Client: Which surface of the target does the binder cover? The target is a glyoxalase/bleomycin resistance/extradiol dioxygenase family protein from Desulfobacterales, and the binder is a nanobody. Each chain is numbered sequentially.
Target: MKINSLYPVIGTKNIESSRAFYAEHFDMETTFDSDWYASMKTKGDSGFELAFLDYTHPSVPVAFQVEGKGVLINIEVADVDQVYDRLGNKGVEMVLDIRSEEWGQRHFIIQDPNGILVDVIQNIEASGEYAAQYQ
Starting binder: QVQLVEYGGGSVQAGGYLRLSCVASGSSFPPFYMGWYRQAPGKERELVASIINSWLTDYADSVKGRFTISRDNAKNTVYLQMNSLKPEDTAVYYCAAQASPRTSERYWGQGTQVTVSS

The two are predicted to dock like this:
């Protein structure tokens, strides 16, 4: 089996603010834009995709007309400190302040306009107990 | 390159019906987005109906309940069933497509005339 694409479509009432958040703070390119559906991708060769859907739109089956919940979005970056400083300068509030974890991540957590947690991560060398496990 | 060709235009009396088809060729299918647009003389081109991911359909308020967009992926074709036609539906109808959510490039057909006489 070959998978040609994989991306979430997140149910939200906040289409434009969701699109603007990821465009502004993560430099994502908008590839489709309307008042009830937006599609975006990361720039460069990766092209990872994210989409937003008005979950009350009549084309959505009634049983699935619910807000998108129970997900976190992980964004792995080359230089998390640079992203942290840029977002802090724009007044973005941190849910978890930037820190290094012993298991090998340096990261901070914010919320998007939907209250979805966005974990911004740089992979680093593990330390302490975890360094001993990874040998 | 995606190439789009519209069929099914013509003249009908008010209250009549027509079915437009848009046949796509030249790249992978199904496209991410297919839309029907129309342009009356002296007016801006407007979205009439669209379909995203083969099943998410949307309509302009002026055509809701009268027009239905559908597709047949095996035939690389999208349809616009137009019922209860009105003189104000008179326009050139264009098919548009966006092949994938990874690109914003949009392809257009040459259009087909629909004329509704009162």
């Amino acid at each position: 089996m070959k998978i040609n694409s994989l991306y979430p479509v997140i149910g939200t009432k906040n289409i434009e603010s969701s699109r603007a958040f990821y465009a502004e703070h993560f430099d994502m390119e908008t590839t489709f834009d309307s008042d009830w559906y937006a599609s975006m991708k990361t720039k460069g060769d990766s092209g990872f995709e994210l989409a937003f859907l008005d979950y009350t739109h009549p084309s959505v089956p009634v049983a699935f007309q619910v807000e998108g919940k129970g997900v976190l979005i992980n964004i792995e970056v080359a230089d998390v400190d640079q992203v942290y400083d840029r977002l802090g300068n724009k007044g973005v509030e941190m849910v978890l302040d930037i820190r290094s974890e012993e298991w090998g991540q340096r990261h901070f957590i914010i919320q998007d306009p939907n209250g979805i947690l966005v974990d911004v991560i740089q992979n680093i060398e593990a330390s302490g107990e975890y360094a001993a496990q990874y040998q | 390159q995606v190439q789009l060709v519209e069929y099914g235009g013509g003249s009908v009396q008010a209250g009549g019906y027509l079915r437009l088809s848009c046949v796509a060729s030249g790249s992978s299918f199904p496209p991410f987005y297919m839309g029907w647009y129309r342009q009356a003389p002296g007016k801006e081109r407007e979205l009439v109906a669209s379909i995203i991911n083969s099943w998410l359909t949307d309509y302009a308020d002026s055509v809701k309940g009268r027009f239905t967009i559908s597709r047949d992926n095996a035939k690389n074709t999208v349809y616009l069933q137009m019922n209860s036609l009105k003189p104000e539906d008179t326009a050139v109808y264009y098919c548009a497509a966006q092949a994938s959510p990874r690109t914003s490039e949009r392809y257009w057909g040459q259009g087909t005339q629909v004329t509704v006489s009162s």

Consultant: It covers a mostly aromatic patch with a polar edge. At the centre are the target's Phe32, Trp36 and Tyr37, with Leu53, His57 and Pro61 to one side. On the other side lie Tyr7, Thr31, Lys41, Gly47 and Glu49. The binder's first two loops cover mainly the aromatic part, and its third loop runs along the polar edge. The complexes are predicted structures and the verdicts come from their interface scores, so nothing here is measured.

Client: The first step combines p.Phe32Tyr, p.Asn53Trp and p.Asp58His. The binder's Phe32 packs against the target's Phe32 and Tyr37, Asn53 only comes near Tyr7 and Tyr37, and Asp58 hydrogen-bonds to and packs against Trp36 and His57. Does predicted binding get worse or better?

Consultant: Better, most likely, and by a wide margin, so all three mutations are carried forward. The binder's Tyr32 now hydrogen-bonds to the target's Tyr37 and Ser39, while Trp53 packs on Val9 and Tyr37 and hydrogen-bonds to Tyr7. His58 stays against Trp36 and His57. A likely reason is the added aromatic surface and polar reach, though the three can't be ranked separately.

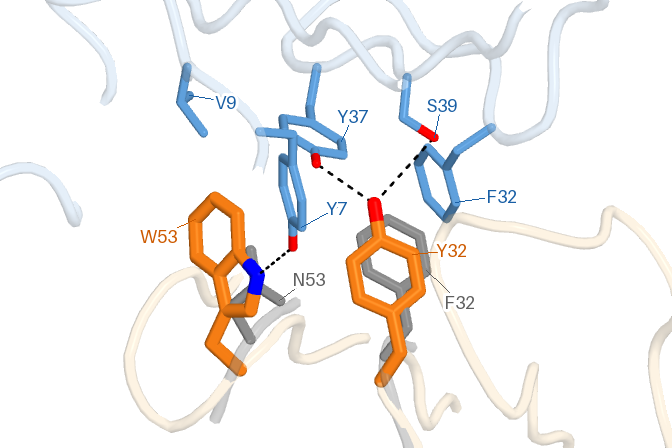
Close-up of p.Phe32Tyr and p.Asn53Trp, with the old side chains in gray, the new ones in orange, and the target's Tyr7, Val9, Phe32, Tyr37 and Ser39 in blue. Here and below, any dashes link polar atoms that lie close in one sampled model; the text follows the consensus of the predictions, so the two can differ.

Client: Next come p.Phe29Ser, p.Trp53Arg, p.His58Asp and p.Ser104Pro. Phe29 has no steady contact, Trp53 and His58 sit as you describe, and Ser104 packs on the target's Thr31. How would this set change the interaction?

Consultant: It would weaken it greatly, according to the prediction, so the best design so far stays. The model finds no reliable placement for the new side chains. Arginine lacks tryptophan's aromatic surface, which probably hurts beside Val9 and Tyr37, but the other three mutations may share the blame.

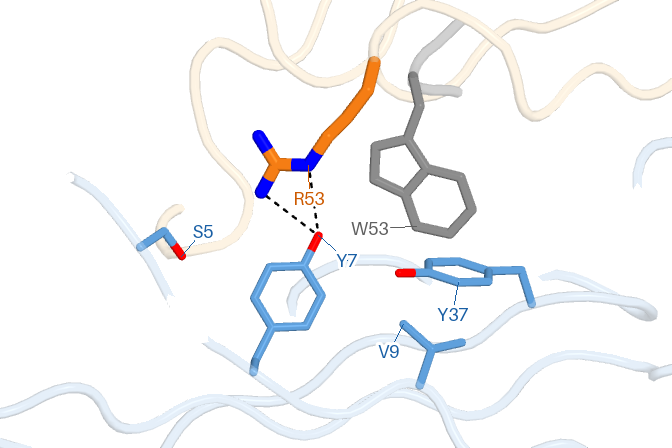
Close-up of p.Trp53Arg near the target's Ser5, Tyr7, Val9 and Tyr37.

Client: Now p.Tyr33Val, p.Trp53Arg and p.Thr57Val. The binder's Tyr33 packs on the target's Phe32, and Thr57 only brushes His57 and Ser59. Is the predicted binding going down after these mutations?

Consultant: Yes, it goes down, and by a lot; the set is dropped. Arg53 keeps the hydrogen bond to Tyr7 but loses the packing on Val9 and Tyr37. Val33 still packs on the target's Phe32, and the backbone of Val57 gains hydrogen bonds to His57 and Ser59. The gains apparently don't make up for the lost hydrophobic contact.

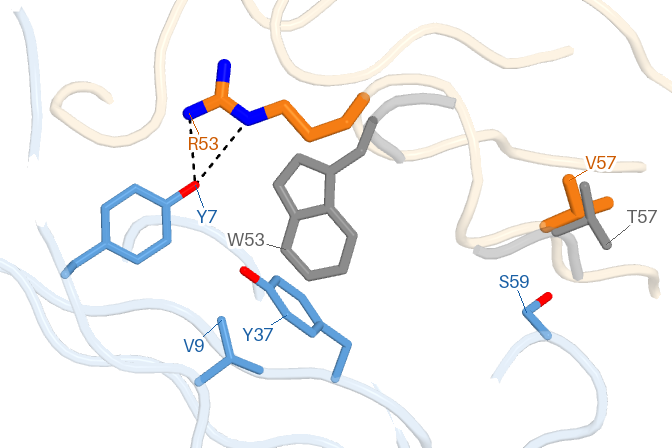
Close-up of p.Trp53Arg and p.Thr57Val near the target's Tyr7, Val9, Tyr37 and Ser59.

Client: The next step has p.Trp55Ala, p.Gln98Ala, p.Arg102Lys and p.Arg106Gly. Trp55 packs on the target's Ser59, Val60 and Pro61, and the Gln98 side chain hydrogen-bonds to the backbone of Thr31. Arg102 forms a salt bridge with Glu49, reaches the backbones of Ser46 and Gly47, and bonds to Lys41 through its own backbone. Arg106 is only near the target's Phe32. Beneficial, detrimental or neutral?

Consultant: Detrimental, strongly so in the prediction, and the best design so far is unchanged. No trustworthy arrangement emerges for the new residues. Alanine is too small to replace tryptophan's broad contact and can't form glutamine's side-chain hydrogen bond, which likely matters, but four mutations at once hide the individual costs.

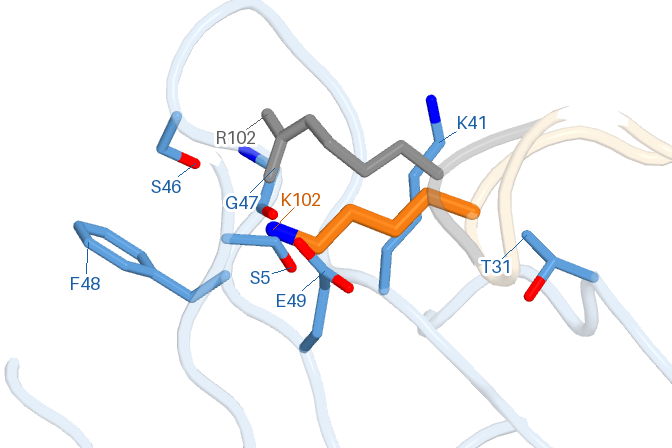
Close-up of p.Arg102Lys, laid onto the earlier design's pose, near the target's Lys41, Ser46, Gly47 and Glu49.

Client: Here is a smaller step, p.Thr57Gly with p.Thr103Ser. Thr57 lightly touches the target's His57 and Ser59, and Thr103 lightly touches Thr31. True or false: the variant would outperform the best design so far in predicted binding?

Consultant: False, it would underperform, and by a large margin, so neither mutation is kept. The model can't place either residue with confidence. The old contacts are too slight to explain so big a drop. Glycine's extra flexibility in the loop is one possible cause.

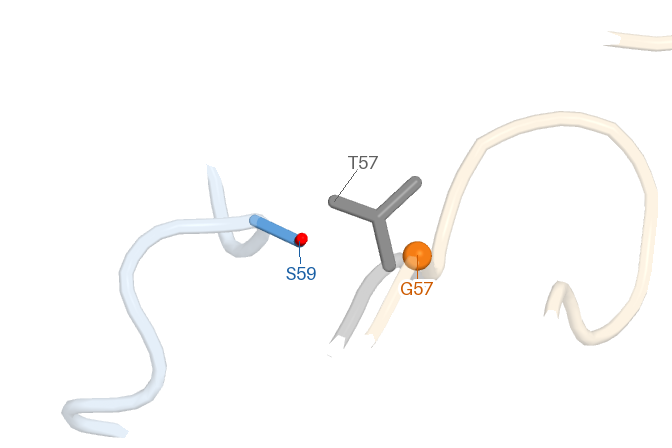
Close-up of p.Thr57Gly near the target's Ser59.

Client: What about p.Tyr32Phe, p.Tyr33Gly, p.Pro101Tyr and p.Arg106Gly? The binder's Tyr32 bonds to the target's Tyr37 and Ser39, and Tyr33 packs on Phe32. Pro101 packs on Tyr7, with a backbone hydrogen bond to Thr31, and Arg106 is only near Phe32. What is the effect on predicted binding?

Consultant: Negative, and heavily so; the best design so far stands. None of the four new residues has a dependable position. Glycine has no side chain to cover the target's Phe32, which probably contributes, but the step doesn't separate it from the others.

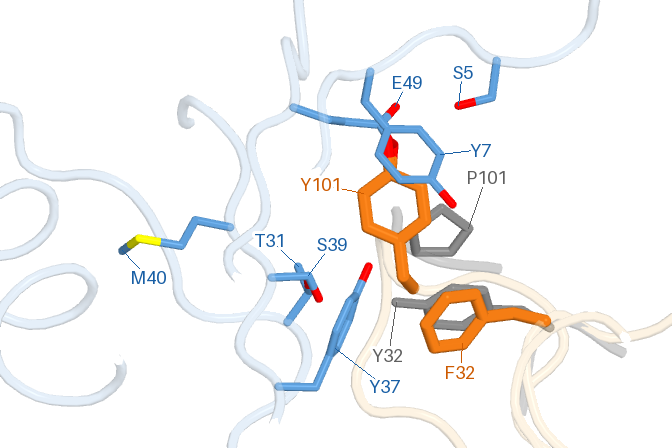
Close-up of p.Tyr32Phe and p.Pro101Tyr near the target's Tyr7, Thr31, Tyr37, Ser39 and Glu49.

Client: Then p.Tyr32Arg, p.Tyr33Leu and p.Arg102Pro, replacing the two tyrosines and the arginine that pairs with Glu49. Worse or better in the prediction?

Consultant: Worse, most likely, by a clear margin, and the set is not adopted. Arg32 turns to the target's Ser5, Tyr7 and Glu49, forming a new salt bridge with Glu49. Leu33 still packs on Phe32, and Pro102 keeps only the backbone bond to Lys41. Pro101 loses Tyr7 and Thr31, and Ile52 loses Phe32. The new charge pair seemingly doesn't repay those losses.

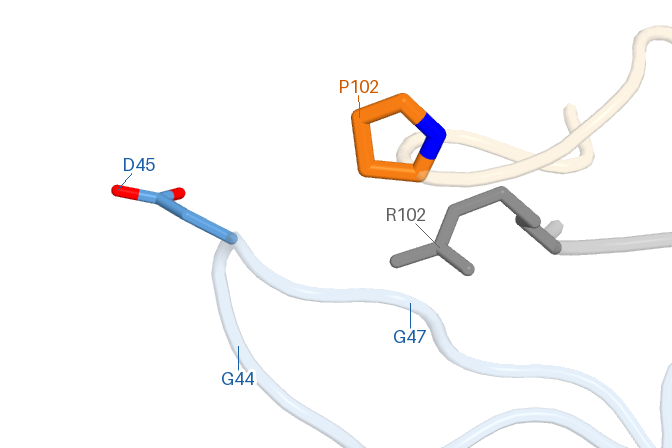
Close-up of p.Arg102Pro, with the old binder laid onto the new pose, near the target's Gly44, Asp45 and Gly47.

Client: How would p.Ile52Met, p.Trp55Val and p.Arg106Ala change the interaction? Ile52 packs on the target's Phe32 and Tyr37, Trp55 on Ser59, Val60 and Pro61, and Arg106 is just near Phe32.

Consultant: They would weaken it severely, the model suggests, so the best design so far remains. The new contacts can't be read with any certainty. Valine is hydrophobic but much smaller than tryptophan, so lost coverage is a plausible cause, shared with the other two mutations.

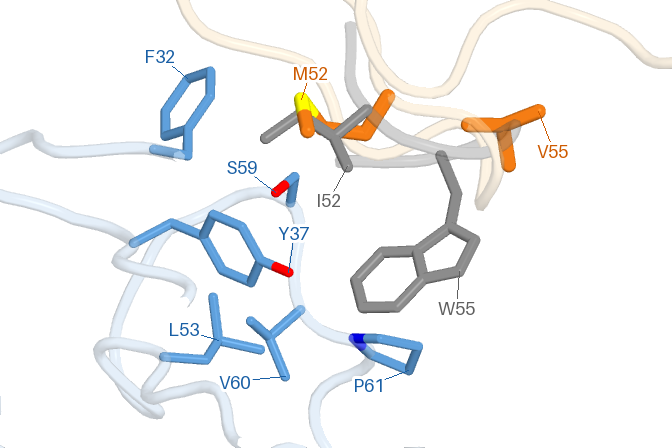
Close-up of p.Ile52Met and p.Trp55Val, laid onto the earlier design's pose, near the target's Phe32, Tyr37, Ser59, Val60 and Pro61.

Client: The next set is p.Tyr32Phe, p.Thr57Lys, p.His58Asp and p.Arg102Tyr. It touches the hydrogen bonds to Tyr37 and Ser39, the light contact at Ser59, the packing on Trp36 and His57, and the salt bridge to Glu49. Does predicted binding go down?

Consultant: Yes, it goes down sharply, and nothing is carried forward. The model leaves all four new residues without a credible position. Phenylalanine can't make tyrosine's side-chain hydrogen bonds, and tyrosine can't replace arginine's positive charge, but how much each matters stays open.

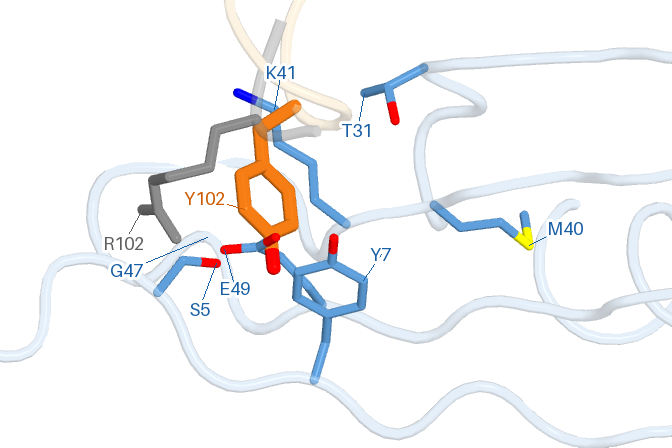
Close-up of p.Arg102Tyr, laid onto the earlier design's pose, near the target's Tyr7, Thr31, Lys41, Gly47 and Glu49.

Client: Now p.Pro101Ser and p.Arg102Ser. Pro101 packs on the target's Tyr7 and bonds to Thr31 through its backbone, while Arg102 has its salt bridge to Glu49 and its contacts at Ser46 and Gly47. Choose one label: beneficial, detrimental or neutral.

Consultant: Beneficial, by a clear margin in the prediction, and both serines are carried forward. Ser101 keeps Tyr7 and Thr31 and adds a hydrogen bond to Glu49. Ser102 keeps only its backbone bond to Lys41. The polar Ser101 may help beside Glu49, but the contacts don't show why losing the salt bridge is tolerated.

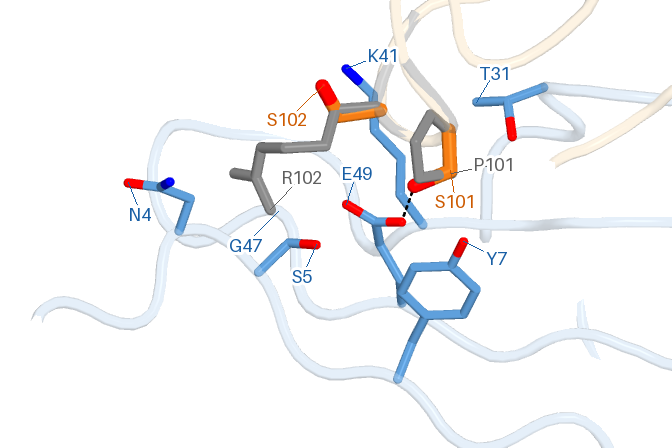
Close-up of p.Pro101Ser and p.Arg102Ser near the target's Tyr7, Thr31, Lys41, Gly47 and Glu49.

Client: From there, p.Tyr33Phe, p.Ser50Lys, p.Thr103Val and p.Ser104Gly. The binder's Tyr33 packs on the target's Phe32, Ser50 is only near Trp36, Thr103 only near Thr31, and Ser104 packs on Thr31. True or false: this would outperform the best design so far in predicted binding?

Consultant: False, it would fall far short, and the set is dropped. The new side chains have no reliable placement. Lysine puts a long, charged chain near Trp36, a plausible source of trouble, but the step can't single it out.

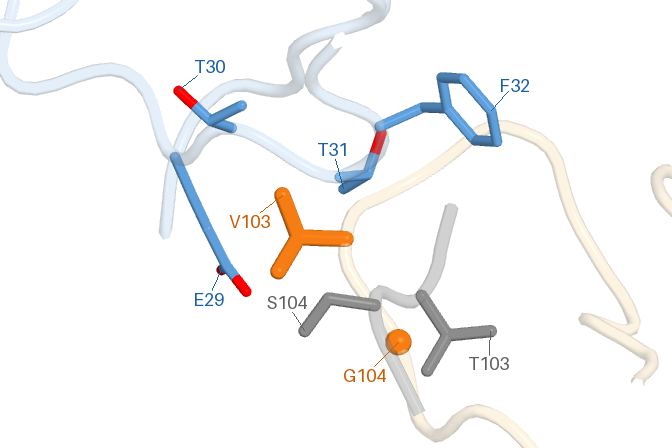
Close-up of p.Thr103Val and p.Ser104Gly, laid onto the earlier design's pose, near the target's Thr30, Thr31 and Phe32.

Client: Next, p.Tyr33Phe again, now with p.Thr57Arg, p.Ser102Asp and p.Ser104Ala. Tyr33 packs on the target's Phe32, Thr57 lightly touches His57 and Ser59, Ser102 bonds to Lys41 through its backbone, and Ser104 packs on Thr31. What is the effect on predicted binding?

Consultant: Positive, by a clear margin, and all four are carried forward. Phe33 and Ala104 keep their packing, and Arg57 gains a backbone hydrogen bond to Ser59. Asp102 keeps the backbone bond to Lys41 but puts a negative charge close to Glu49, which looks unfavorable. The contacts therefore don't fully explain the gain.

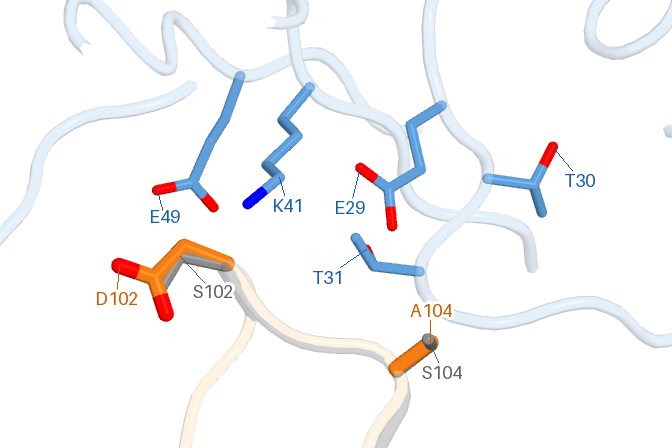
Close-up of p.Ser102Asp and p.Ser104Ala near the target's Thr30, Thr31, Lys41 and Glu49.

Client: Does predicted binding get worse or better with p.Phe33Ser, p.Ser101Ala and p.Thr103Tyr? Phe33 packs on the target's Phe32, Ser101 touches Tyr7, Thr31 and Glu49, and Thr103 is only near Thr31.

Consultant: Worse, most likely, and by a great deal; the best design so far is kept. The model offers no firm position for the replacements. Serine lacks the aromatic surface to cover the target's Phe32, and alanine can't make a side-chain hydrogen bond to Glu49. Either could contribute, as could Tyr103.

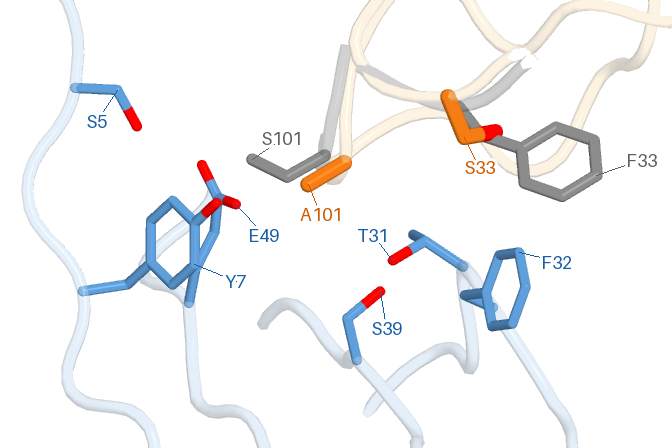
Close-up of p.Phe33Ser and p.Ser101Ala, laid onto the earlier design's pose, near the target's Tyr7, Thr31, Phe32 and Glu49.

Client: How would p.Ser50Thr, p.Leu56Asp, p.Ser101Ile and p.Asp102Gln change the interaction? Ser50 is near the target's Trp36, Leu56 packs on Tyr37, Leu53 and His57, Ser101 touches Tyr7, Thr31 and Glu49, and Asp102 bonds to Lys41 through its backbone.

Consultant: They would weaken it markedly, by the model's estimate, so none is adopted. No new contact can be trusted. A charged aspartate suits the hydrophobic surface of Leu53 poorly, a likely but unisolated cause.

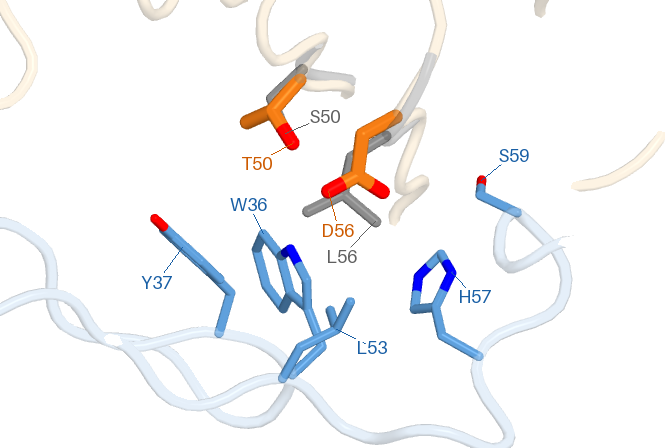
Close-up of p.Ser50Thr and p.Leu56Asp, laid onto the earlier design's pose, near the target's Trp36, Tyr37, Leu53 and His57.

Client: This step restores four starting residues: p.Tyr32Phe, p.Phe33Tyr, p.Trp53Asn and p.Asp102Arg. They replace the bonds to Tyr37 and Ser39, the packing on the target's Phe32, the Trp53 contacts with Tyr7, Val9 and Tyr37, and the backbone bond to Lys41. Is the predicted binding going down?

Consultant: Yes, it goes down clearly, and the best design so far stays. Arg102 regains the salt bridge to Glu49 and the contacts at Gly47, and Tyr33 still packs on Phe32. Phe32 packs on the target's Phe32 and Tyr37 but loses its hydrogen bonds, and Asn53 keeps only Tyr7. Less aromatic and polar contact in the first two loops probably outweighs the regained charge pair.

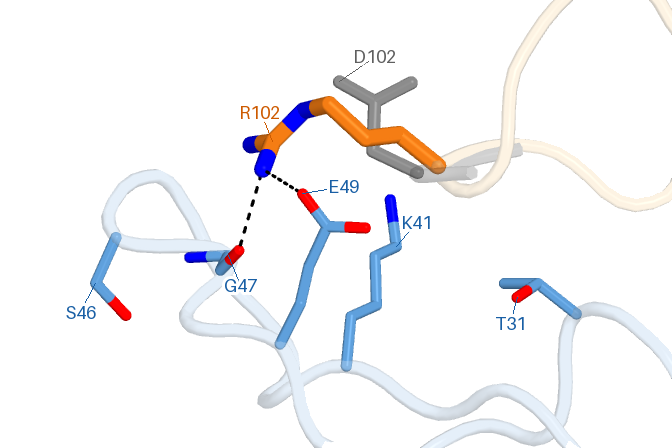
Close-up of p.Asp102Arg near the target's Thr31, Lys41, Ser46, Gly47 and Glu49.

Client: And p.Phe29Met, p.Tyr32Phe, p.Leu56Val and p.Asp102Lys? Phe29 has no steady contact, Tyr32 bonds to the target's Tyr37 and Ser39, Leu56 packs on Tyr37, Leu53 and His57, and Asp102 sits close to Glu49. Beneficial, detrimental or neutral?

Consultant: Detrimental, by a large margin in the prediction, so the set is discarded. Lys102 forms a salt bridge with Glu49, yet Phe32 has lost the hydrogen bonds, and Val56 makes only glancing contact. Ser101 also loses Tyr7. Valine's smaller size probably costs packing, though its share is unknown.

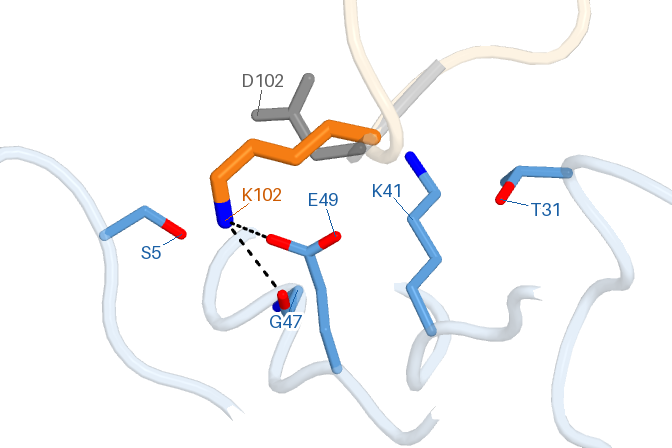
Close-up of p.Asp102Lys near the target's Thr31, Lys41, Gly47 and Glu49.

Client: Last, p.Phe33Tyr, p.Trp53Leu, p.Arg57Thr and p.Asp102Leu. Phe33 packs on the target's Phe32, Trp53 touches Tyr7, Val9 and Tyr37, and the backbones of Arg57 and Asp102 bond to Ser59 and Lys41. True or false: this would outperform the best design so far in predicted binding?

Consultant: False, it would underperform clearly. Leu53 still packs on Tyr37 but loses Tyr7 and Val9, while Leu102 packs on Lys41 and Glu49 without the backbone bond. Tyr33 keeps its packing, and Thr57 adds a side-chain bond to Ser59. Leucine is smaller than tryptophan and can't hydrogen-bond through its side chain, which likely counts against it.

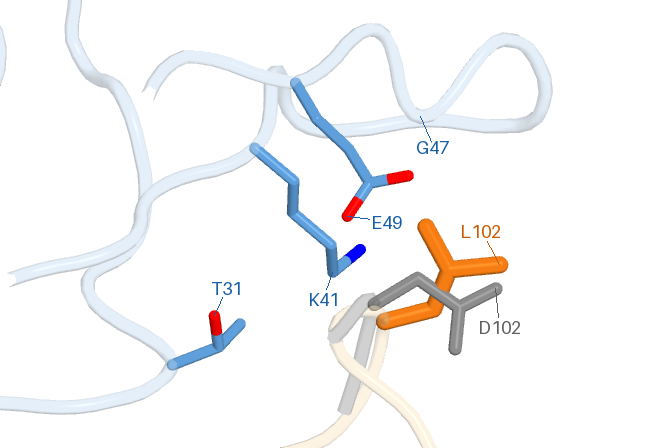
Close-up of p.Asp102Leu near the target's Thr31, Lys41, Gly47 and Glu49.

Client: So which design is the overall best?

Consultant: The one with Phe33, Arg57, Asp102 and Ala104, which also keeps Tyr32, Trp53, His58 and Ser101 from earlier steps. It is predicted to bind far better than the start.
Final binder: QVQLVEYGGGSVQAGGYLRLSCVASGSSFPPYFMGWYRQAPGKERELVASIIWSWLRHYADSVKGRFTISRDNAKNTVYLQMNSLKPEDTAVYYCAAQASSDTAERYWGQGTQVTVSS

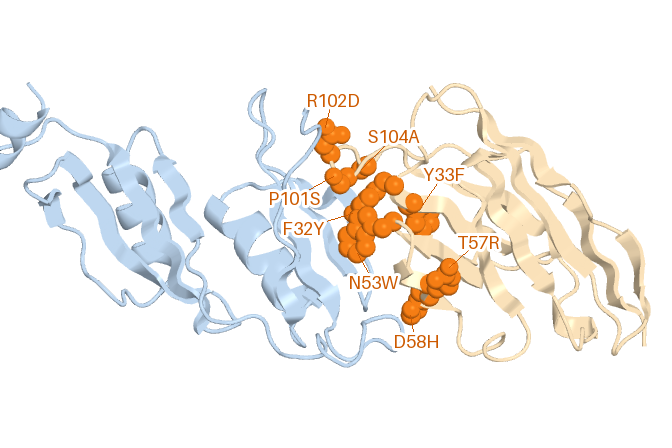
The whole final complex, with the target in pale blue, the binder in pale orange, and the side chains that differ from the start as orange spheres.

Client: What does this target want from a binder?

Consultant: The predictions favor a broad, largely aromatic face with polar groups at chosen points. Position 53 suits tryptophan: arginine, asparagine and leucine each lose part of its contact, always in weaker sets. Position 32 suits tyrosine, which covers Tyr37 and bonds to Ser39. Position 33 favors an aromatic residue against the target's Phe32, but the choice between tyrosine and phenylalanine is unsettled.

Keep Ile52, Trp55 and Leu56 as hydrophobic cover, since every set that shrinks, swaps or charges them does worse. His58 is favored beside Trp36 and His57, and Gln98 holds the backbone of Thr31. In the third loop, a small polar serine suits position 101, and a small serine or alanine suits position 104.

Position 102 calls for caution. Its salt bridge to Glu49 looks attractive, yet the better designs do without it, and the contacts don't say why. Avoid trading aromatic cover for charge, and don't assume that lightly touching positions such as 57 and 103 are free to change. Most mutations come in groups, so these are leanings from predictions, and whether any of these designs really binds is unknown.